# Mutating a minibinder against a DUF2249 protein

The target, a DUF2249 domain-containing protein from a Flavobacteriales bacterium: MALAFKRVDIRGLSSKLATEKLVSSLNNRKKDEPLWLIDDKEPLDCYAYLIQENYLFETFIMSSREYRVFVGWSYN

The starting minibinder, 92 residues long: QSPSEKKVDYYLRLLLSIFRELIEEAAANSDSDPFQIENLIRRFERFAERVAERIIKQFGISEEEIEKRLQKFFEEDSEFSGPDFKDLLRPQ

Structure prediction before any mutation:
């Protein structure tokens, strides 16, 4: 089964732009459609948004330079 | 099939897809060591437990029914060569 999840790459973006890109991607997705958020570090401002909006998410560290944050559905 | 049943099945198939991606990419990386793969599996196990708890609470289905559906979907993806998915949901 090919992985068809949307990938949102925020590597190299400021915390503000990274969060804006995440929010835009979440607003433009189909309801409850998952996405991968990809960064080279822990995207702390993105976590704050996901927690604030009650999203199910988890970070998987694939390497020292690749952090994959799965973002699923919101409790709200 | 009801809309709620479709949504539950969607989320459970999603767990399998995440697991497959994590294991396949880790296995394809020639620099991966066994401890990195073990750490990914442990983190996925904790995440899968959170998803299952959420599904139980939100949709009112039993843990046994979740395990039954996951076993069915895992058998449909039997080409998957990673750890037995059923073991990921066992109490530790």
């Amino acid at each position: 089964m090919a992985l068809a999840f949307k990938r949102v790459d925020i590597r190299g973006l400021s915390s503000k732009l990274a969060t804006e890109k995440l929010v835009s991607s979440l607003n433009n997705r189909k309801k409850d459609e998952p996405l991968w958020l990809i960064d080279d570090k822990e995207p702390l401002d993105c976590y704050a948004y996901l927690i604030q909006e009650n999203y199910l998410f988890e970070t998987f560290i694939m390497s020292s330079r690749e952090y994959r944050v799965f973002v699923g559905w919101s409790y709200n | 099939q009801s809309p709620s049943e479709k949504k539950v099945d969607y989320y459970l198939r999603l767990l399998l897809s995440i697991f497959r991606e994590l294991i396949e990419e880790a296995a394809a990386n020639s620099d991966s060591d066994p401890f990195q793969i073990e750490n990914l599996i442990r983190r996925f196990e904790r995440f899968a437990e959170r998803v299952a708890e959420r599904i139980i609470k939100q949709f009112g289905i039993s843990e046994e029914e979740i395990e039954k559906r996951l076993q069915k979907f895992f058998e449909e993806d039997s080409e998957f060569s990673g750890p037995d998915f059923k073991d990921l949901l066992r109490p530790q």

Two binder helices lie against the target's strands and neighbouring loops. The site has a hydrophobic middle, including Phe5, Trp36, Phe60 and Phe70, with Arg7, Glu58, Met62, Arg68, Trp73 and Tyr75 around it. All structures and outcomes here are computed, and none is measured.

Each mutant is built on and compared with the reference, the best design so far. Mutations are always in the binder.

## D31L

What happens when a loop aspartate becomes leucine? Asp31 has no lasting contact with the target, and D31L leaves predicted affinity about the same. Leu31 only grazes the target's Met62, probably burying too little surface to matter.

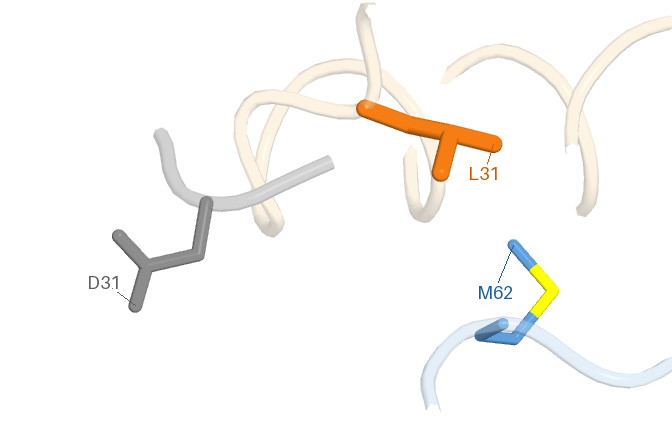
D31L near target Met62, with the old binder overlaid on the new pose; in close-ups the old side chain is gray, the new one orange and target residues blue. Here and below, any dashes link polar atoms that lie close in one sampled model; the text counts only contacts that most of the models share.

## E21R and L40Y

How does a charge reversal fare alongside a bulkier ring? In helix 1, Glu21 forms salt bridges with the target's Arg7 and Arg68 and hydrogen-bonds to Trp36. In helix 2, Leu40 rests against Phe60 and Met62. The mutant is predicted to bind far worse, and its placement is too uncertain to read contacts. Arg21 could repel the target's arginines, or Tyr40 could crowd its neighbours.

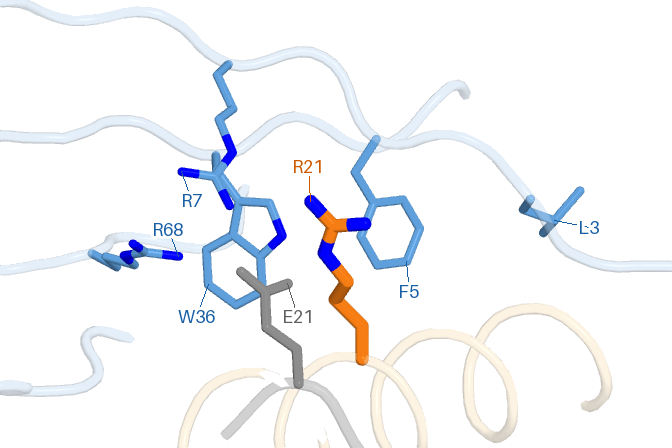
E21R with target Phe5, Arg7, Trp36 and Arg68.

## I18Y and R20Q

What follows from putting tyrosine and glutamine into helix 1? Ile18 sits among the target's Phe5, Trp36, Phe60 and Phe70, while Arg20 brushes Met1. The pair is expected to reduce affinity. Tyr18 loses Phe60, Gln20 makes no stable contact, and binder Leu14 slips off Phe5 and Phe70. Glu21's bridge to Arg68 also goes. The polar hydroxyl may suit this oily patch poorly, though R20Q could contribute.

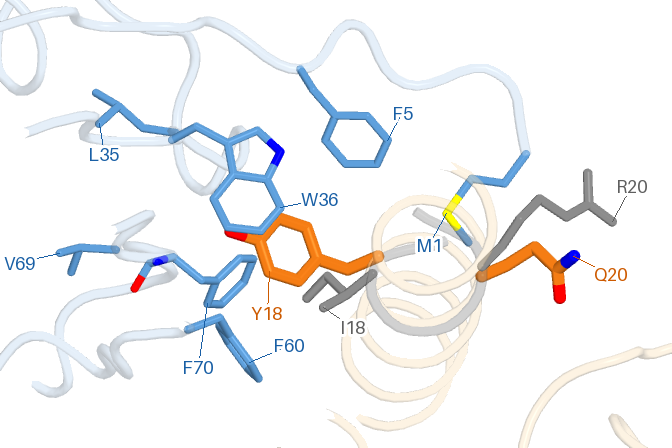
I18Y and R20Q with target Met1, Phe5, Trp36, Phe60 and Phe70.

## R54K

What does swapping one positive residue for another do? Arg54, in helix 2, leans on the target's Tyr75. R54K performs much like the reference in silico. Lys54 keeps that contact, suggesting that either flexible chain can lie against the ring.

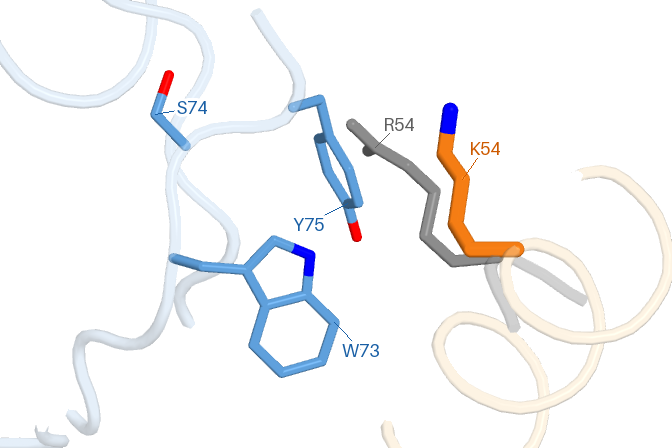
R54K with target Trp73, Ser74 and Tyr75.

## K7Y

How does tyrosine do early in helix 1? Lys7 has no regular partner on the target, and K7Y is predicted to bind worse. Tyr7 finds no partner either, while binder Tyr11 gains a hydrogen bond to the backbone of target Asp32. These contacts leave the decline unexplained.

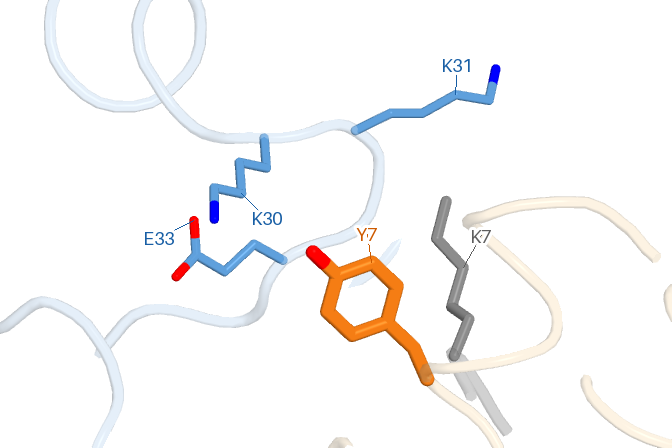
K7Y near target Lys30, Lys31 and Glu33, with the old binder overlaid on the new pose.

## I18T and Q58E

What comes of a smaller residue at 18 and a negative charge at 58? Ile18 contacts the target's aromatic cluster, and Gln58, in helix 2, skims Trp73. This mutant underperforms in silico, with no reliable binding arrangement. Small, polar threonine plausibly fills the hydrophobic patch less well, but its effect cannot be separated from that of Q58E.

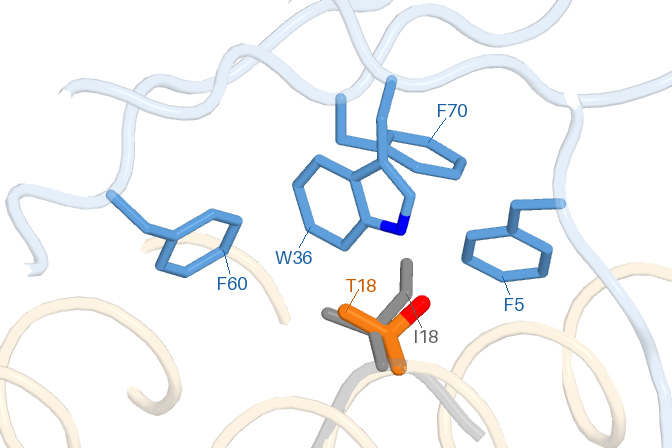
I18T with target Phe5, Trp36, Phe60 and Phe70.

## A26Y

What does a large side chain do at position 26? Ala26, in helix 1, is at the edge of contact with the target's Met62. Predicted affinity holds about level with A26Y. Tyr26 is just as marginal a contact, so its extra bulk apparently goes unused.

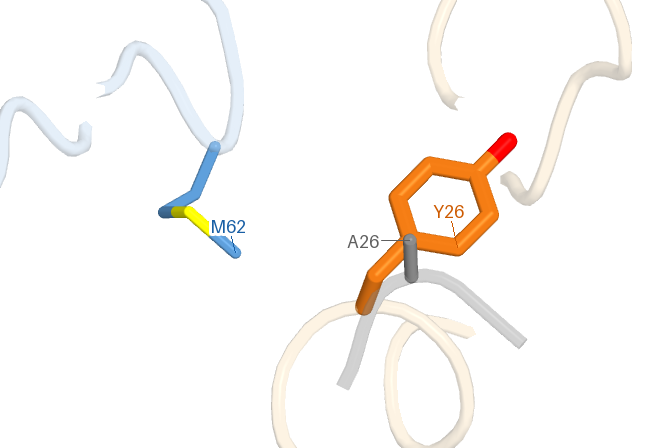
A26Y beside target Met62.

## I18W and E25D

How do a larger hydrophobe and a shorter acid combine? Ile18 lies in the aromatic cluster, and helix 1's Glu25 bridges to the target's Arg7 and Arg68 while sitting near the like-charged Glu66. The mutant is predicted to bind about as well as the reference. Trp18 retains all of isoleucine's partners, so the patch seems able to take a big ring. Asp25 bridges only to Arg68, and binder Glu21 loses its bonds to Trp36 and Arg68. Gains and losses may cancel.

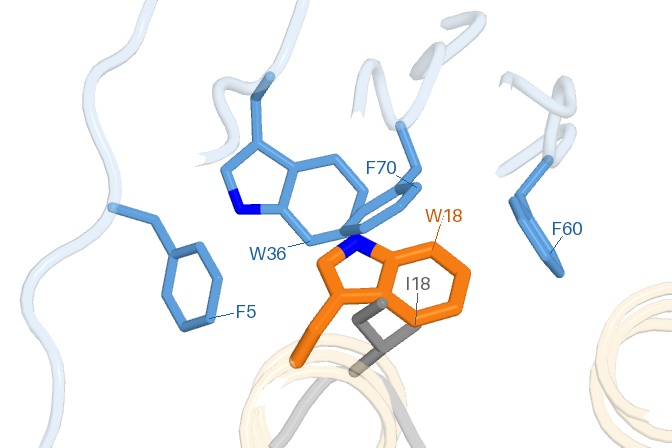
I18W with target Phe5, Trp36, Phe60 and Phe70.

## R54F

What if position 54 trades its charge for a ring? Arg54's partner on the target is Tyr75. R54F is expected to enhance affinity greatly, and it becomes the reference. Phe54 contacts both Trp73 and Tyr75, and a flat, nonpolar ring probably fits these aromatics better than arginine or lysine does. Elsewhere, binder Ser17 gains a hydrogen bond to the backbone of target Leu3, and binder Arg50 settles against Leu56.

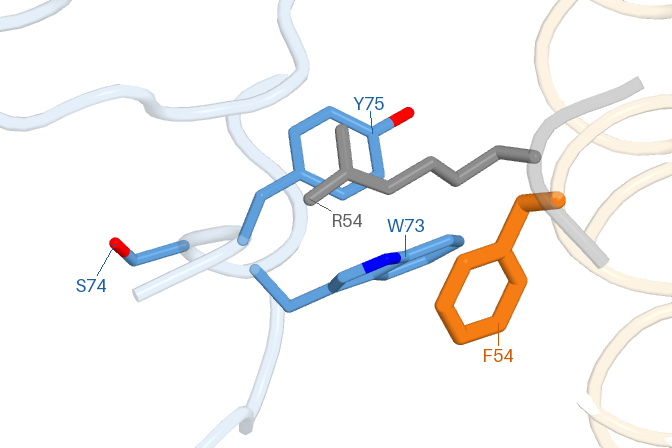
R54F with target Trp73, Ser74 and Tyr75.

## E25A and F54L

How do two aliphatic replacements fare? Glu25 now touches the target's Met62 and bridges to Arg68, while Phe54 meets Trp73 and Tyr75. Together the mutations are expected to reduce affinity. Ala25 cannot form the salt bridge, and Leu54 keeps only Tyr75. Binder Val51 also loses Trp73. Either the missing charge or the missing ring could be responsible.

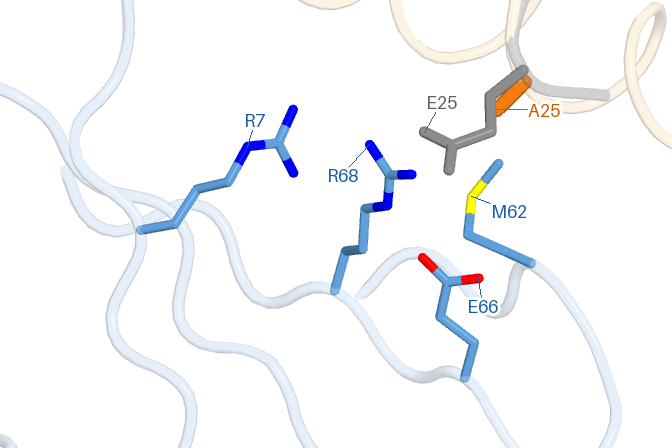
E25A with target Arg7, Met62, Glu66 and Arg68.

## L14A and E25D

What results from shortening two side chains in helix 1? Leu14 lies against the target's Phe5 and Phe70, and Glu25 pairs with Arg68 close to Glu66. The mutant outperforms the reference in silico, and both mutations are carried forward.

Ala14 touches Phe5 and Trp73, while Asp25 keeps the Arg68 bridge without the close approach to Glu66. Binder Lys7 gains a salt bridge to Asp32 and Phe54 reaches Leu56, although Ile18 loses Phe60. The helix may be seated better, or repulsion eased, but neither mutation is tested alone.

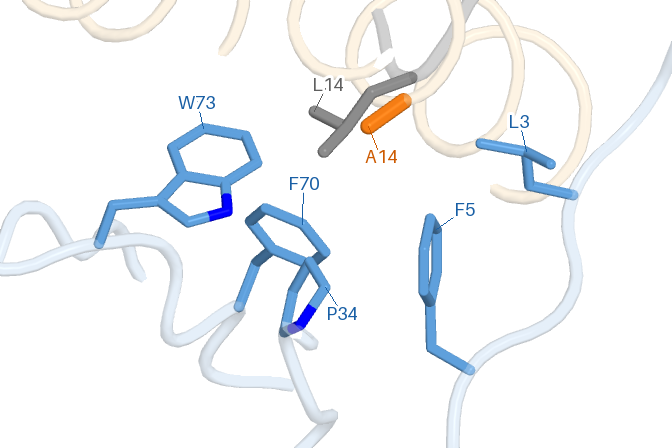
L14A with target Leu3, Phe5, Pro34, Phe70 and Trp73.

## R43Q

What happens when arginine 43 becomes a neutral amide? In helix 2, Arg43 lies across the target's Phe60 and forms a salt bridge with Glu58. R43Q is predicted to bind worse. Gln43 keeps Phe60 and hydrogen-bonds to the backbone of Thr59 and Ile61, but these bonds evidently do not make up for the lost charge pair.

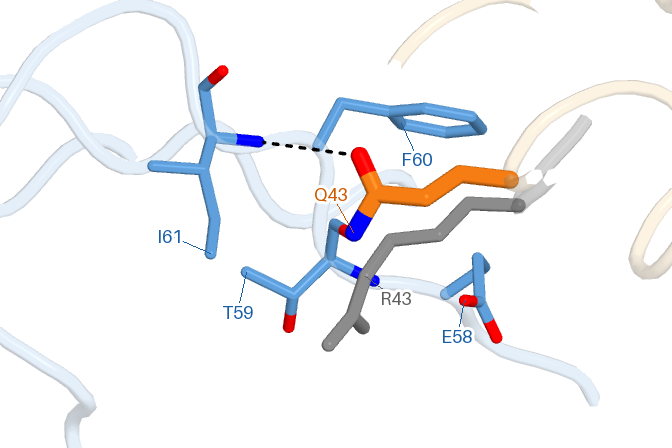
R43Q with target Glu58, Thr59, Phe60 and Ile61.

## E21Q and F80E

What is the effect of removing one acid and adding another? Glu21 bridges to the target's Arg68, and Phe80, in a loop, has no persistent target contact. Computed affinity changes little. Gln21 only brushes Trp36 and Arg68, and Glu80 makes no lasting contact. Binder Asp25 still pairs with Arg68, which may cushion the loss.

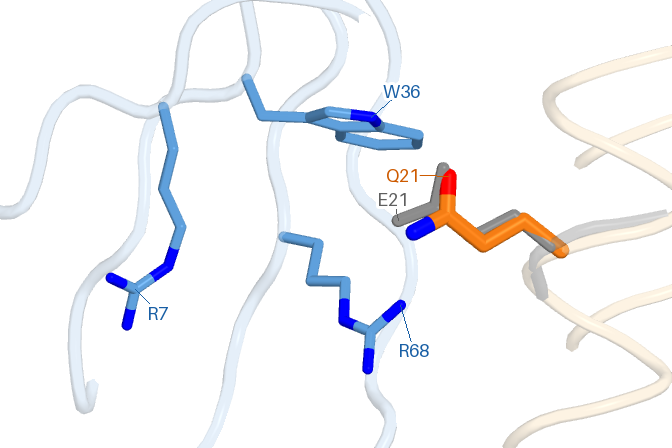
E21Q, from the double mutant, with target Arg7, Trp36 and Arg68.

## E21Q

And what does E21Q do by itself? It again replaces the acid that pairs with the target's Arg68, and the mutant roughly matches the reference in silico. Gln21 lightly contacts Arg7, Trp36 and Arg68. This salt bridge therefore looks dispensable here, and F80E seems to have made little difference.

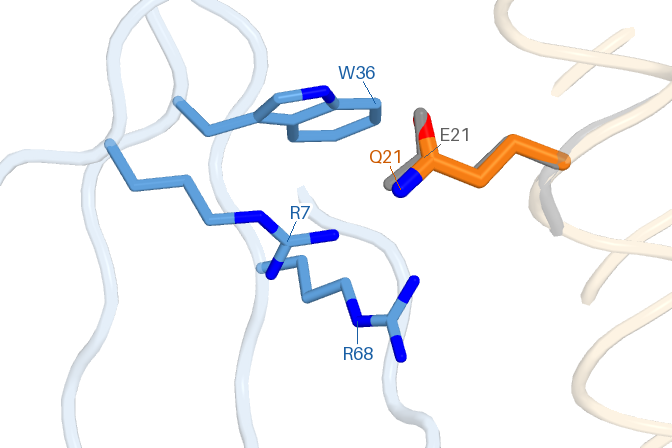
E21Q with target Arg7, Trp36 and Arg68.

## Y11F and F54L

What follows when one residue loses a hydroxyl and another its ring? Tyr11, in helix 1, touches the target's Trp73, and Phe54 contacts Leu56, Trp73 and Tyr75. Predicted binding is far worse. Phe11 meets Asp32 and Trp73, and Leu54 keeps phenylalanine's partners, but binder Ala14 loses Trp73 and Arg50 loses Leu56. Leucine may touch the same residues without matching a ring's fit, though Y11F could share the blame.

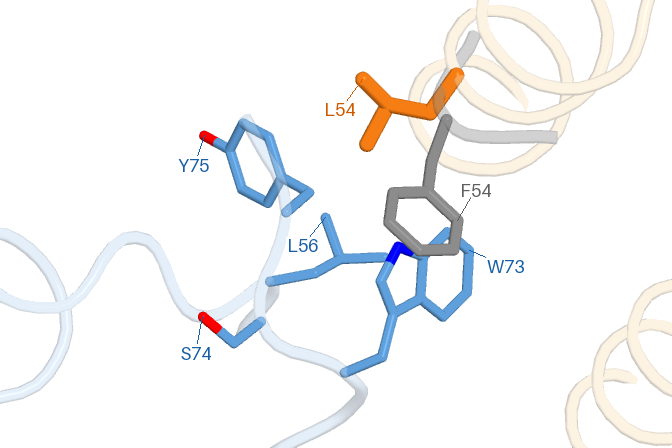
F54L with target Leu56, Trp73, Ser74 and Tyr75.

## I18V and F54I

How do valine and isoleucine do at these two positions? Ile18 contacts the target's Phe5, Trp36 and Phe70, and Phe54 spans Leu56, Trp73 and Tyr75. The pair is expected to reduce affinity sharply. Val18 exchanges Phe5 for Phe60, and Ile54 loses Leu56. Both side chains are smaller, so thinner hydrophobic packing at either site is a plausible cause.

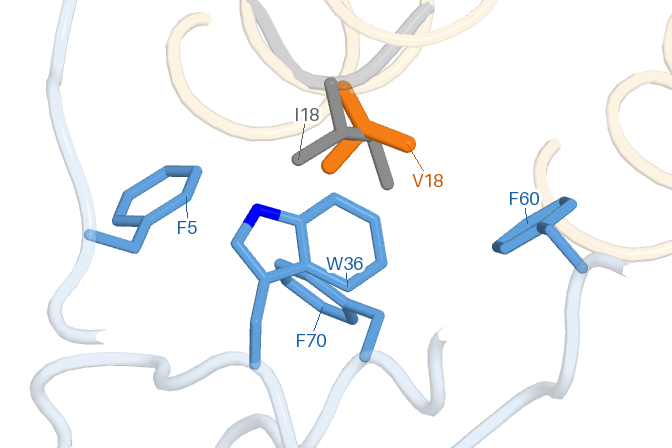
I18V with target Phe5, Trp36, Phe60 and Phe70.

## S17P and F54H

What about proline at 17 with histidine at 54? Ser17, in helix 1, hydrogen-bonds to the backbone of the target's Leu3, while Phe54 sits against Leu56, Trp73 and Tyr75. This mutant underperforms badly in silico. Pro17 touches Leu3 without the hydrogen bond and may distort the helix. His54 hydrogen-bonds to Tyr75 but loses Leu56 and Trp73, so a small polar ring may be a poor substitute. The two effects cannot be separated.

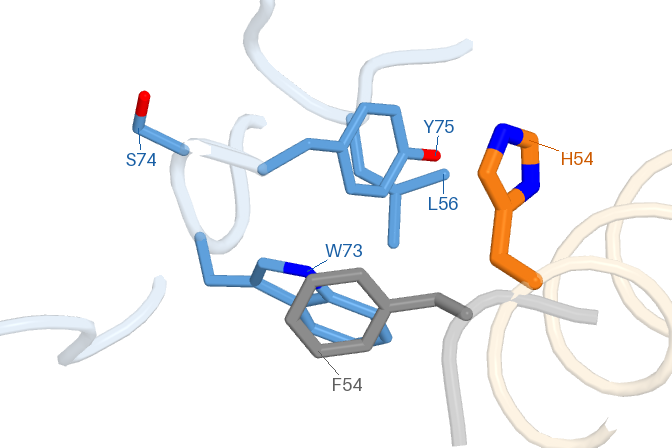
F54H with target Leu56, Trp73, Ser74 and Tyr75.

## E21N and R43N

What if two charged residues become asparagine? Glu21 pairs with the target's Arg68, and Arg43 with Glu58. The mutant is predicted to bind worse. Asn21 touches Trp36 and hydrogen-bonds to Arg68, while Asn43 retains only Phe60. Since E21Q is tolerated and R43Q is not, the lost Glu58 bridge is the likelier cause.

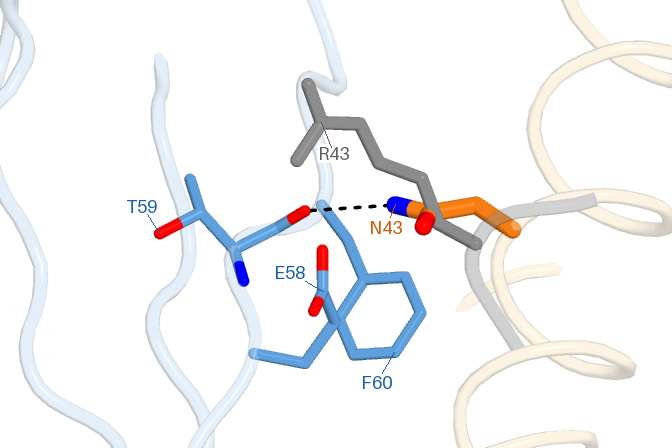
R43N with target Glu58, Thr59 and Phe60.

## The final design

The best design carries L14A, E25D and R54F. It is predicted to bind far better than the start, with a confidently modelled interface.

Its sequence: QSPSEKKVDYYLRALLSIFRELIEDAAANSDSDPFQIENLIRRFERFAERVAEFIIKQFGISEEEIEKRLQKFFEEDSEFSGPDFKDLLRPQ

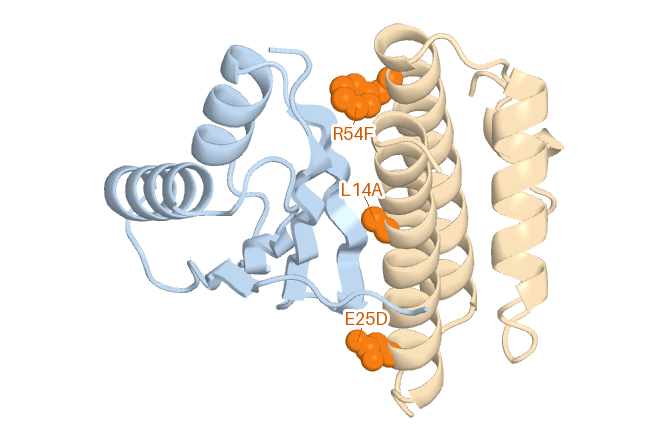
The final complex, with the target pale blue, the binder pale orange and the side chains that differ from the start as orange spheres.

## What this target wants

The predictions most clearly favor phenylalanine at binder position 54, against the target's Leu56, Trp73 and Tyr75. Arginine and lysine do less well, as does every mutant with leucine, isoleucine or histidine there, though those all carry a second mutation. Arginine is also favored at 43, opposite Glu58.

Across the hydrophobic middle, the favored design places Ile18, Leu22, Leu40 and Phe47 against the target's aromatics. Position 18 appears to need a sizeable nonpolar side chain. Alanine at 14 and aspartate at 25, facing Arg68, are favored as a pair. Position 21 accepts glutamate or glutamine.

The predictions argue against tyrosine at 7 and neutral amides at 43. On evidence from double mutants, they also discourage arginine at 21, proline at 17 and small or polar residues at 18. Extra hydrophobic bulk at peripheral positions 26 and 31 brings no predicted gain.